# Side-chain changes in a minibinder against anti-sigma F factor

The target was anti-sigma F factor from Clostridia.

Target sequence: MINKITVRFTSNSSNEALSRIIITGFIMPLNPNVEEIADVKTAVSEAVTNCIVHAYKNNDNEIIELRATYTDKGKLAVSIKDYGCGIENIELARQPLYTTDKENERSGMGFSIMESFSDKIKVVSTVGKGTKVTLIKRICGNKQ

Starting binder sequence: MSREEQREMLAFIVREVLAHIRENGTDWVEIEANGEVTVSPDGDPLSVRAGDFRLSIRPEDVQQ

Co-folded model of the target and the binder:
């Protein structure tokens, strides 16, 4: 059985917390352990922050789309999509600690953080059209 | 996963979204799901049906 949810919400900063609530509730049927819950929440939070801060420049009326699916075997895929400015050089932006922002007014784009708390990430981006980040993680959960 | 757990998961999410909008005054949230959901229409949550569905929850749907 495949479970799936799609949630769309505004780029209001309070919705970062909403995204954590949503993904936590969505994965509970997999009986995730505490560490798995924290990892997913952290990765999702970082991805949503990219939408709000980098893609939308803290405008609070743009759209963020979260899609999540998992299988009975616990393979979770979560995508976070924006329609913002996009990323010119994805390969460069994915390097650890890289930032194009001078004076570190922003800490990089957080991809290394997302990778640390996921098994894999995928990034698709088109300048001027937006970015989609997909987080992939196996939820092994608590044994009975 | 049981179908009951999936229904309860979706009901929980809808309740938390309603609470979030009430607490924070966010504009709206749209939820799409494919699965079975049964949620009481009383109180805070909106009614949800099995299968493919779309719910929009807006500040005006959350009465004071």
């Amino acid at each position: 059985m495949i479970n799936k949810i799609t949630v769309r919400f505004t780029s209001n900063s309070s919705n970062e917390a909403l995204s954590r609530i949503i993904i936590t509730g969505f994965i509970m049927p997999l009986n995730p352990n505490v560490e798995e819950i924290a990892d997913v929440k952290t990765a999702v939070s970082e991805a949503v922050t990219n939408c709000i801060v980098h893609a939308y420049k803290n405008n609070d009326n743009e759209i963020i789309e979260l899609r999540a699916t998992y299988t009975d075997k616990g393979k979770l895929a979560v995508s976070i999509k924006d329609y913002g400015c996009g990323i010119e050089n994805i390969e460069l932006a994915r390097q650890p600690l890289y930032t194009t922002d001078k004076e570190n007014e922003r800490s990089g784009m957080g991809f290394s953080i997302m990778e640390s708390f996921s098994d894999k990430i995928k990034v698709v981006s088109t300048v001027g059209k937006g970015t989609k980040v997909t987080l992939i993680k196996r939820i092994c959960g608590n044994k009975q | 996963m049981s179908r009951e757990e999936q229904r309860e998961m979706l009901a929980f999410i809808v309740r938390e979204v309603l609470a979030h909008i009430r607490e924070n005054g966010t504009d709206w949230v749209e939820i799409e799901a494919n699965g079975e959901v049964t949620v009481s229409p009383d109180g805070d949550p909106l009614s949800v049906r099995a299968g493919d569905f779309r719910l929009s929850i807006r500040p005006e749907d959350v009465q004071q």

All structures were predicted by computation, and all outcomes were calculated from their interfaces rather than measured.

1. Scoring Met9 to Leu with His20 to Asn suggested much poorer binding than for the starting design. In the binder's helix, Met9 had rested against target Phe26 and Pro29, while His20 had packed against target Ser14 and Leu18 and hydrogen-bonded to Asn15. The shorter replacements may have failed to reach these partners, but no reliable complex emerged to show this. The starting design remained the current lead.

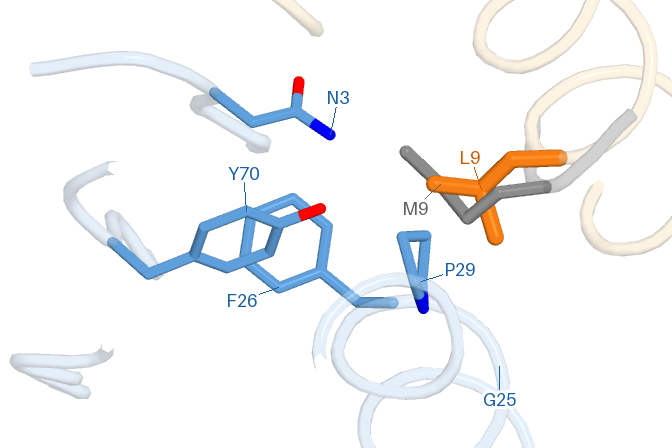
Met9 to Leu, with the old side chain in gray, the new one in orange, and target residues including Phe26 and Pro29 in blue. Each close-up shows one of several predicted models, with close polar atoms joined by dashes; the description keeps to bonds found in a majority of the models.

2. With His20 to Gln and Thr26 to Tyr, the binder was predicted to hold the target far more loosely. Glutamine can form hydrogen bonds but lacks the ring that His20 had laid against target Ser14 and Leu18. Tyrosine added bulk to a loop where Thr26 had only grazed target Asn12, Ser14 and Asn15. The binder could not be placed with confidence, and either change might have been responsible.

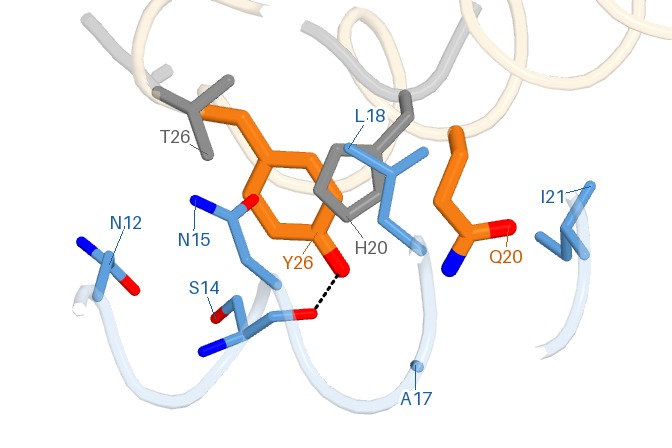
His20 to Gln and Thr26 to Tyr, near target Asn12, Ser14, Asn15 and Leu18.

3. Introduced together, Arg3 to Val, Leu10 to Lys and Glu32 to Met lowered the predicted affinity. Neither helix residue, Arg3 or Leu10, had made a lasting target contact. Glu32, in the binder's first strand, had formed a backbone hydrogen bond with target Thr6 and a salt bridge with target Arg8. Uncharged methionine cannot make that bridge, a plausible cost, although the binding geometry was uncertain and the helix changes may also have mattered.

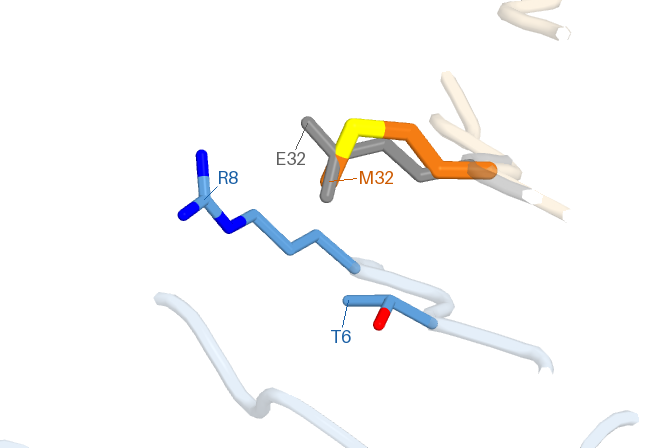
Glu32 to Met, beside target Thr6 and Arg8.

4. Evaluation of Met1 to Trp suggested poorer binding. The flexible methionine at the binder's amino terminus had leaned on target Pro29. A large, rigid indole may have fitted that spot less readily, though the prediction gave no dependable arrangement to inspect.

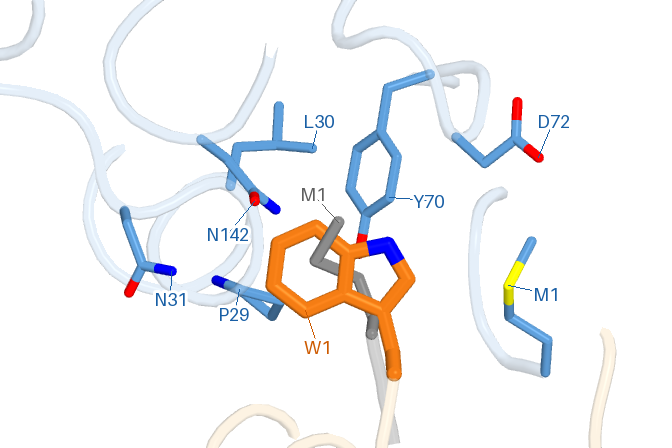
Binder Met1 to Trp, with target residues including Pro29, Leu30 and Tyr70.

5. The design carrying Phe12 to Leu, Asn24 to Gly and Ala33 to Asp was predicted to bind much more loosely. From the binder's helix, Phe12 had covered target Gly25 and Asn24 had met target Ser14, while Ala33 in the strand had scarcely reached target Lys4. Glycine leaves an open patch on a helix that a broad ring can cover, so losing Phe12 may have hurt. No trustworthy complex was obtained, however, and the changes were not separated.

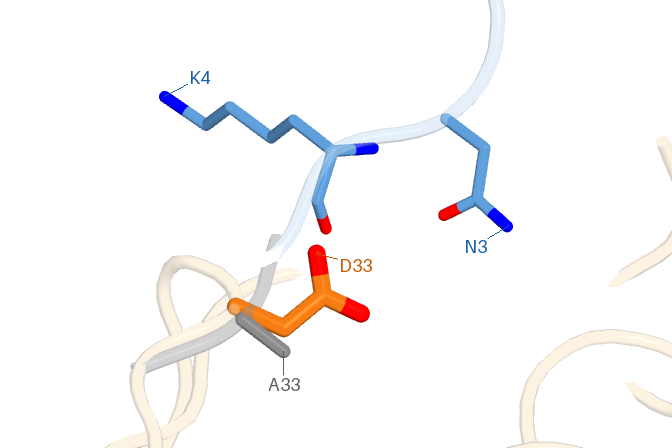
Ala33 to Asp, near target Asn3 and Lys4.

6. Introduced alone, Thr26 to Ile improved the computed affinity. Where threonine had only brushed target Asn12, Ser14 and Asn15, isoleucine packed against Asn12, and binder Val17 and Val29 gained contact with target Leu18. Isoleucine keeps threonine's branched shape while replacing its hydroxyl with a larger nonpolar group, which may have seated this loop and its surroundings more closely. This design became the current lead.

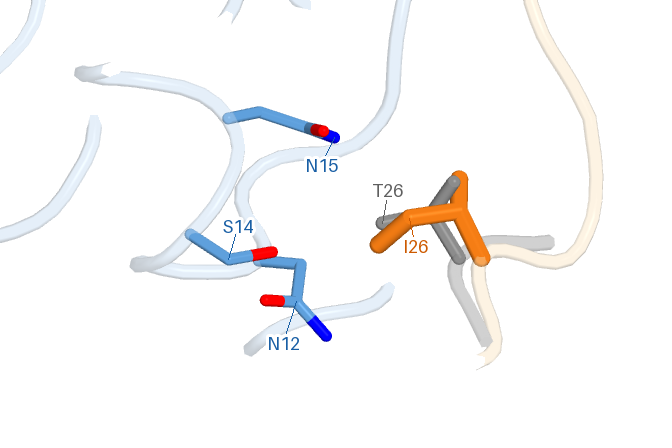
Thr26 to Ile, beside target Asn12, Ser14 and Asn15.

7. Scoring Phe12 to Leu, His20 to Trp and Asn24 to Tyr suggested much poorer binding than for the current lead. The original residues had followed the target helix, with Phe12 on Gly25, His20 on Ser14, Asn15 and Leu18, and Asn24 on Ser14. Large aromatic groups one turn apart might have crowded the area around target Ser14. The binder's position was unresolved, and the loss of Phe12 was another possible cause.

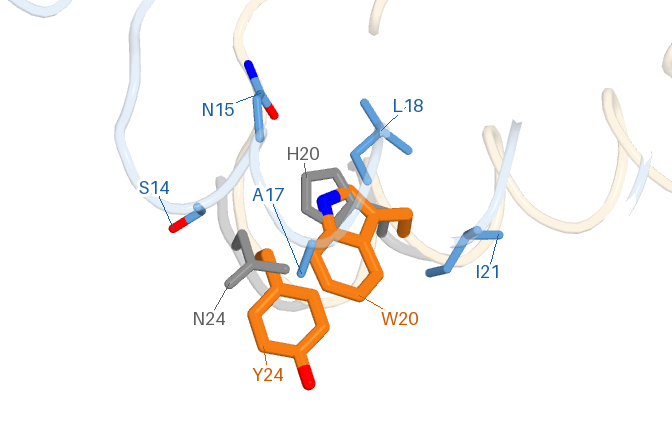
His20 to Trp and Asn24 to Tyr, with target Ser14, Asn15, Leu18 and Ile21.

8. With Phe12 to Glu, Glu16 to Gln and Ala33 to Ser, the binder was expected to bind more loosely. Glu12 did not maintain phenylalanine's contact with target Gly25, and binder Met9 lost its packing against target Asn3. Gln16 still lay against target Ile21, while Ser33 gained a hydrogen bond to the backbone of target Lys4. That bond apparently could not offset the losses, which included trading a nonpolar ring for a charge that is costly to bury.

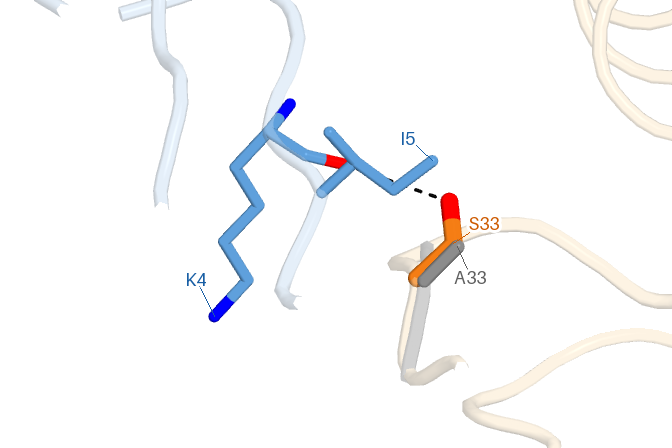
Ala33 to Ser, beside target Lys4 and Ile5.

9. Together, Asn34 to Glu, Asp52 to Lys and Ser56 to Thr gave a greatly improved predicted affinity. The contacts did not explain the gain. Glu34, like asparagine before it, only skimmed target Lys4, positions 52 and 56 in the binder's third strand made no persistent target contact, and binder Val17 lost its packing against target Leu18. Attraction between Glu34 and the positive Lys4 was conceivable, though no salt bridge appeared. All three changes passed into the current lead.

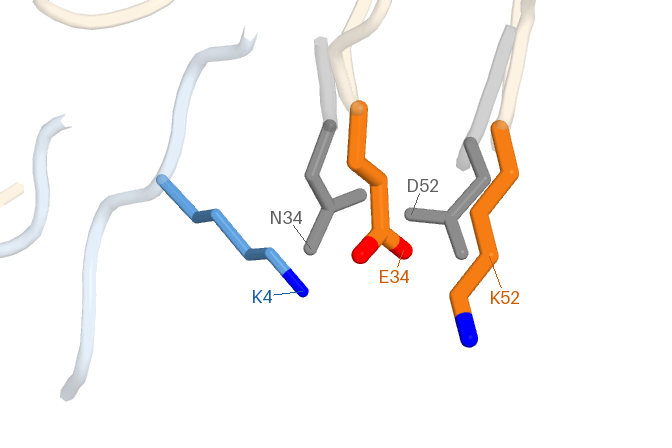
Asn34 to Glu and Asp52 to Lys, shown with target Lys4.

10. Assessment of Met9 to Phe with Glu32 to Asn pointed to much poorer predicted binding. Met9 had fitted among target Asn3, Phe26 and Pro29, where a stiff ring might adapt less well than a flexible chain. Asparagine could in principle keep the backbone bond from position 32 to target Thr6, but not the salt bridge to target Arg8. Without a credible model of the complex, neither explanation could be preferred.

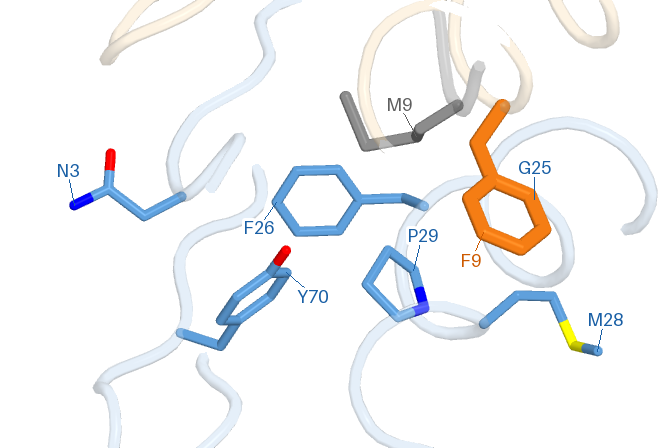
Met9 to Phe, among target residues including Asn3, Phe26 and Pro29.

11. With Leu18 to Arg, the binder was predicted to bind more loosely. Neither side chain at this helix position engaged the target steadily, yet contacts shifted elsewhere. Binder Gln6 lost its hydrogen bond to target Asn3 and packed against target Met1, while binder Met9 also lost contact with Asn3. The leucine may therefore have helped to position the helix within the binder's own fold.

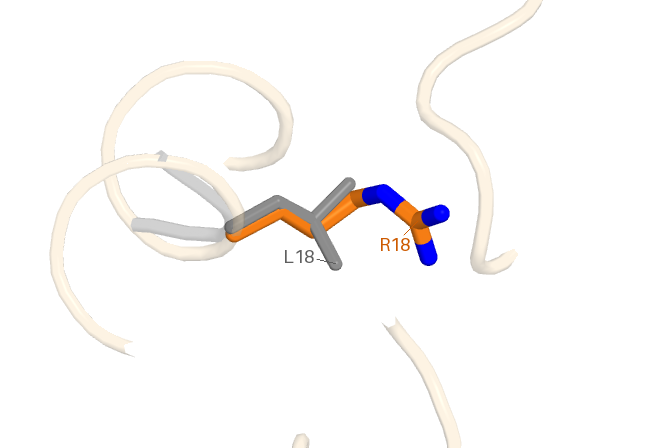
Binder Leu18 to Arg, with no target residue near enough to be drawn.

12. Introduced into the current lead, Glu16 to Trp and His20 to Gln severely compromised the computed affinity. Glu16 had lain against target Ile21, and His20 had combined packing on target Ser14 and Leu18 with a hydrogen bond to Asn15. No convincing binding mode was found. Every design replacing His20 had fared badly, which suggested that its compact polar ring suited the site, although it was never changed alone.

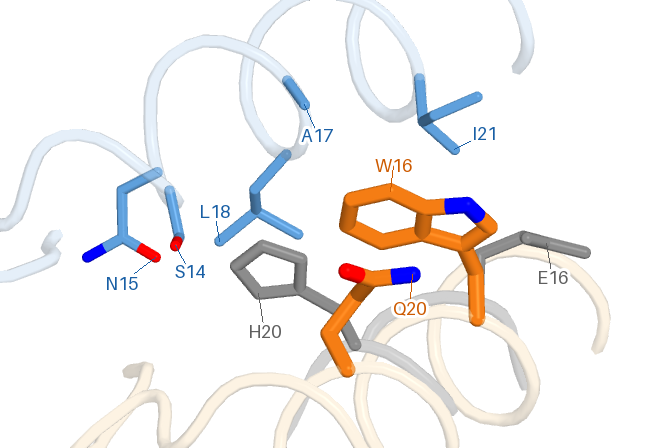
His20 to Gln and Glu16 to Trp, facing target Ser14, Asn15, Leu18 and Ile21.

13. Scoring Glu30 to Trp suggested poorer binding. Tryptophan kept this strand position's backbone hydrogen bond and packing with target Arg8, and added packing against target Thr6. However, the salt bridges to Arg8 from both binder Glu30 and Glu32 disappeared, as did the contact of binder Met9 with target Asn3. Charge pairing seemed to be worth more here than added surface, even though binder Arg54 no longer sat near the like-charged Arg8.

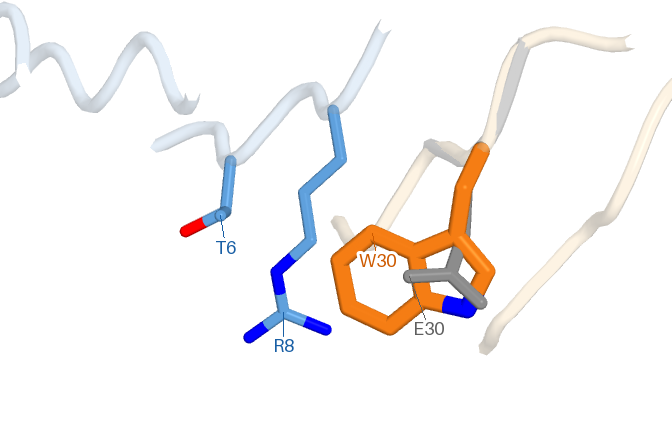
Glu30 to Trp, beside target Thr6 and Arg8.

14. The design bearing Glu5 to Leu and Gln6 to Arg was predicted to bind more tightly. Glu5, early in the binder's helix, had made no stable target contact, whereas leucine met the nonpolar ring of target Pro29. The longer Arg6 preserved glutamine's hydrogen bond to target Asn3 and also bonded to the backbone of target Ile2. Binder Phe12 gained contact with target Met28, while binder Glu30 lost its packing on target Arg8 but kept the salt bridge. Either change could have supplied the benefit, and both entered the current lead.

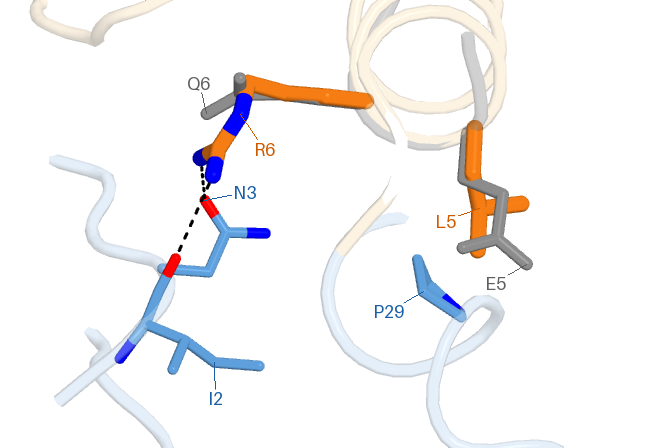
Gln6 to Arg and Glu5 to Leu, with target Ile2, Asn3 and Pro29.

15. In combination, Arg6 to Thr and Glu16 to Gln sharply reduced the predicted affinity. Thr6 lost arginine's hydrogen bonds to target Ile2 and Asn3, retaining only a glancing contact with the latter. Binder Leu5 and Phe12 also parted from target Pro29 and Met28, respectively. Since Gln16 still packed against target Ile21, the shortened side chain at position 6 seemed the likelier cause, though removing the charge at position 16 may have contributed.

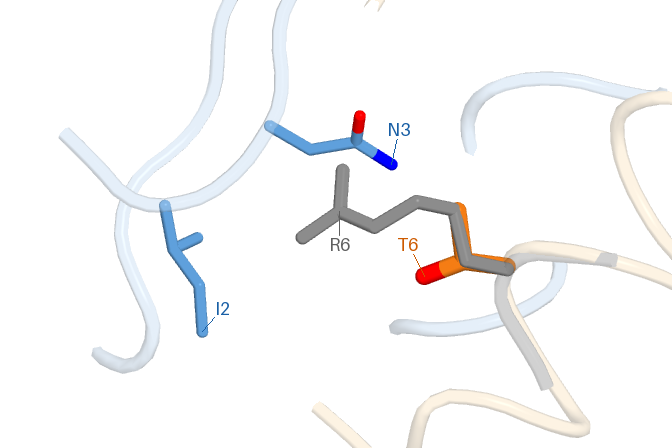
Arg6 to Thr, near target Ile2 and Asn3.

16. Scoring Glu34 to Asn, a return to the starting residue, suggested much poorer binding. Glu34 had held no consistent target contact in the current lead, and asparagine only brushed target Lys4. Binder Phe12 lost contact with target Met28, while binder Glu30 regained packing on target Arg8. These shifts hardly explained so large an effect, but the isolated change showed that glutamate mattered to the prediction, perhaps through longer-range electrostatics. Glu34 was retained.

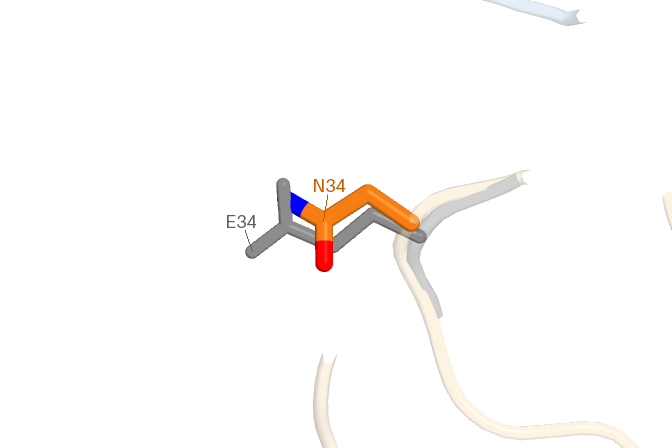
Glu34 to Asn, with no target residue close enough to appear.

The best design overall was design 14, which was predicted to bind far better than the starting binder. It carried Glu5 to Leu, Gln6 to Arg, Thr26 to Ile, Asn34 to Glu, Asp52 to Lys and Ser56 to Thr, and its interface was modelled with confidence.

Final binder sequence: MSRELRREMLAFIVREVLAHIRENGIDWVEIEAEGEVTVSPDGDPLSVRAGKFRLTIRPEDVQQ

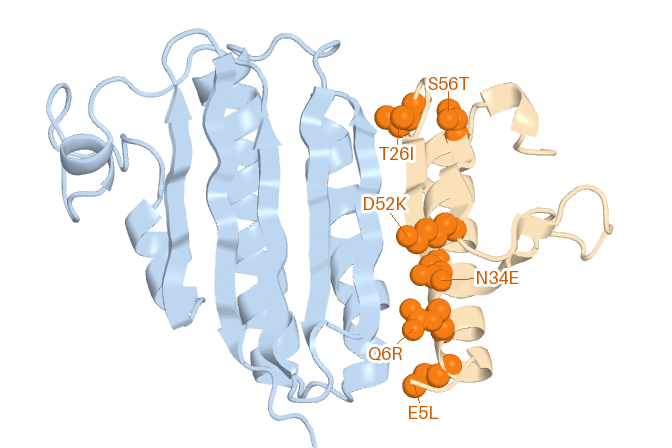
The whole final complex, with the target in pale blue, the binder in pale orange, and side chains that differ from the start as orange spheres.

The predictions favored a binder that presented nonpolar side chains to the target helix, with Met1, Leu5 and a flexible Met9 around target Pro29, an aromatic Phe12 over target Gly25 and Met28, and Ile13 against target Ile5, Gly25 and Phe26. Polar residues flanked this patch. A long hydrogen-bond donor, Arg6, reached target Ile2 and Asn3, while Glu16 met target Ile21, His20 met target Ser14, Asn15 and Leu18, and Asn24 met target Ser14.

In the binder's loop and first strand, the favored design packed Ile26 against target Asn12, Trp28 against target Arg8 to Thr10 and Ile63, Val29 against target Leu18, and Ile31 against target Ile5 and Val7. The strand was also acidic: Glu30 and Glu32 paired with the target strand through their backbones and formed salt bridges with target Arg8, and Glu34 was preferred despite lacking a steady partner.

Single changes argued against tryptophan at binder position 1 or 30, arginine at 18 and asparagine at 34. The predictions also disfavored designs that shortened Arg6 to threonine or replaced Met9, Phe12, Glu16, His20, Asn24 or Glu32, although that evidence came only from combined changes.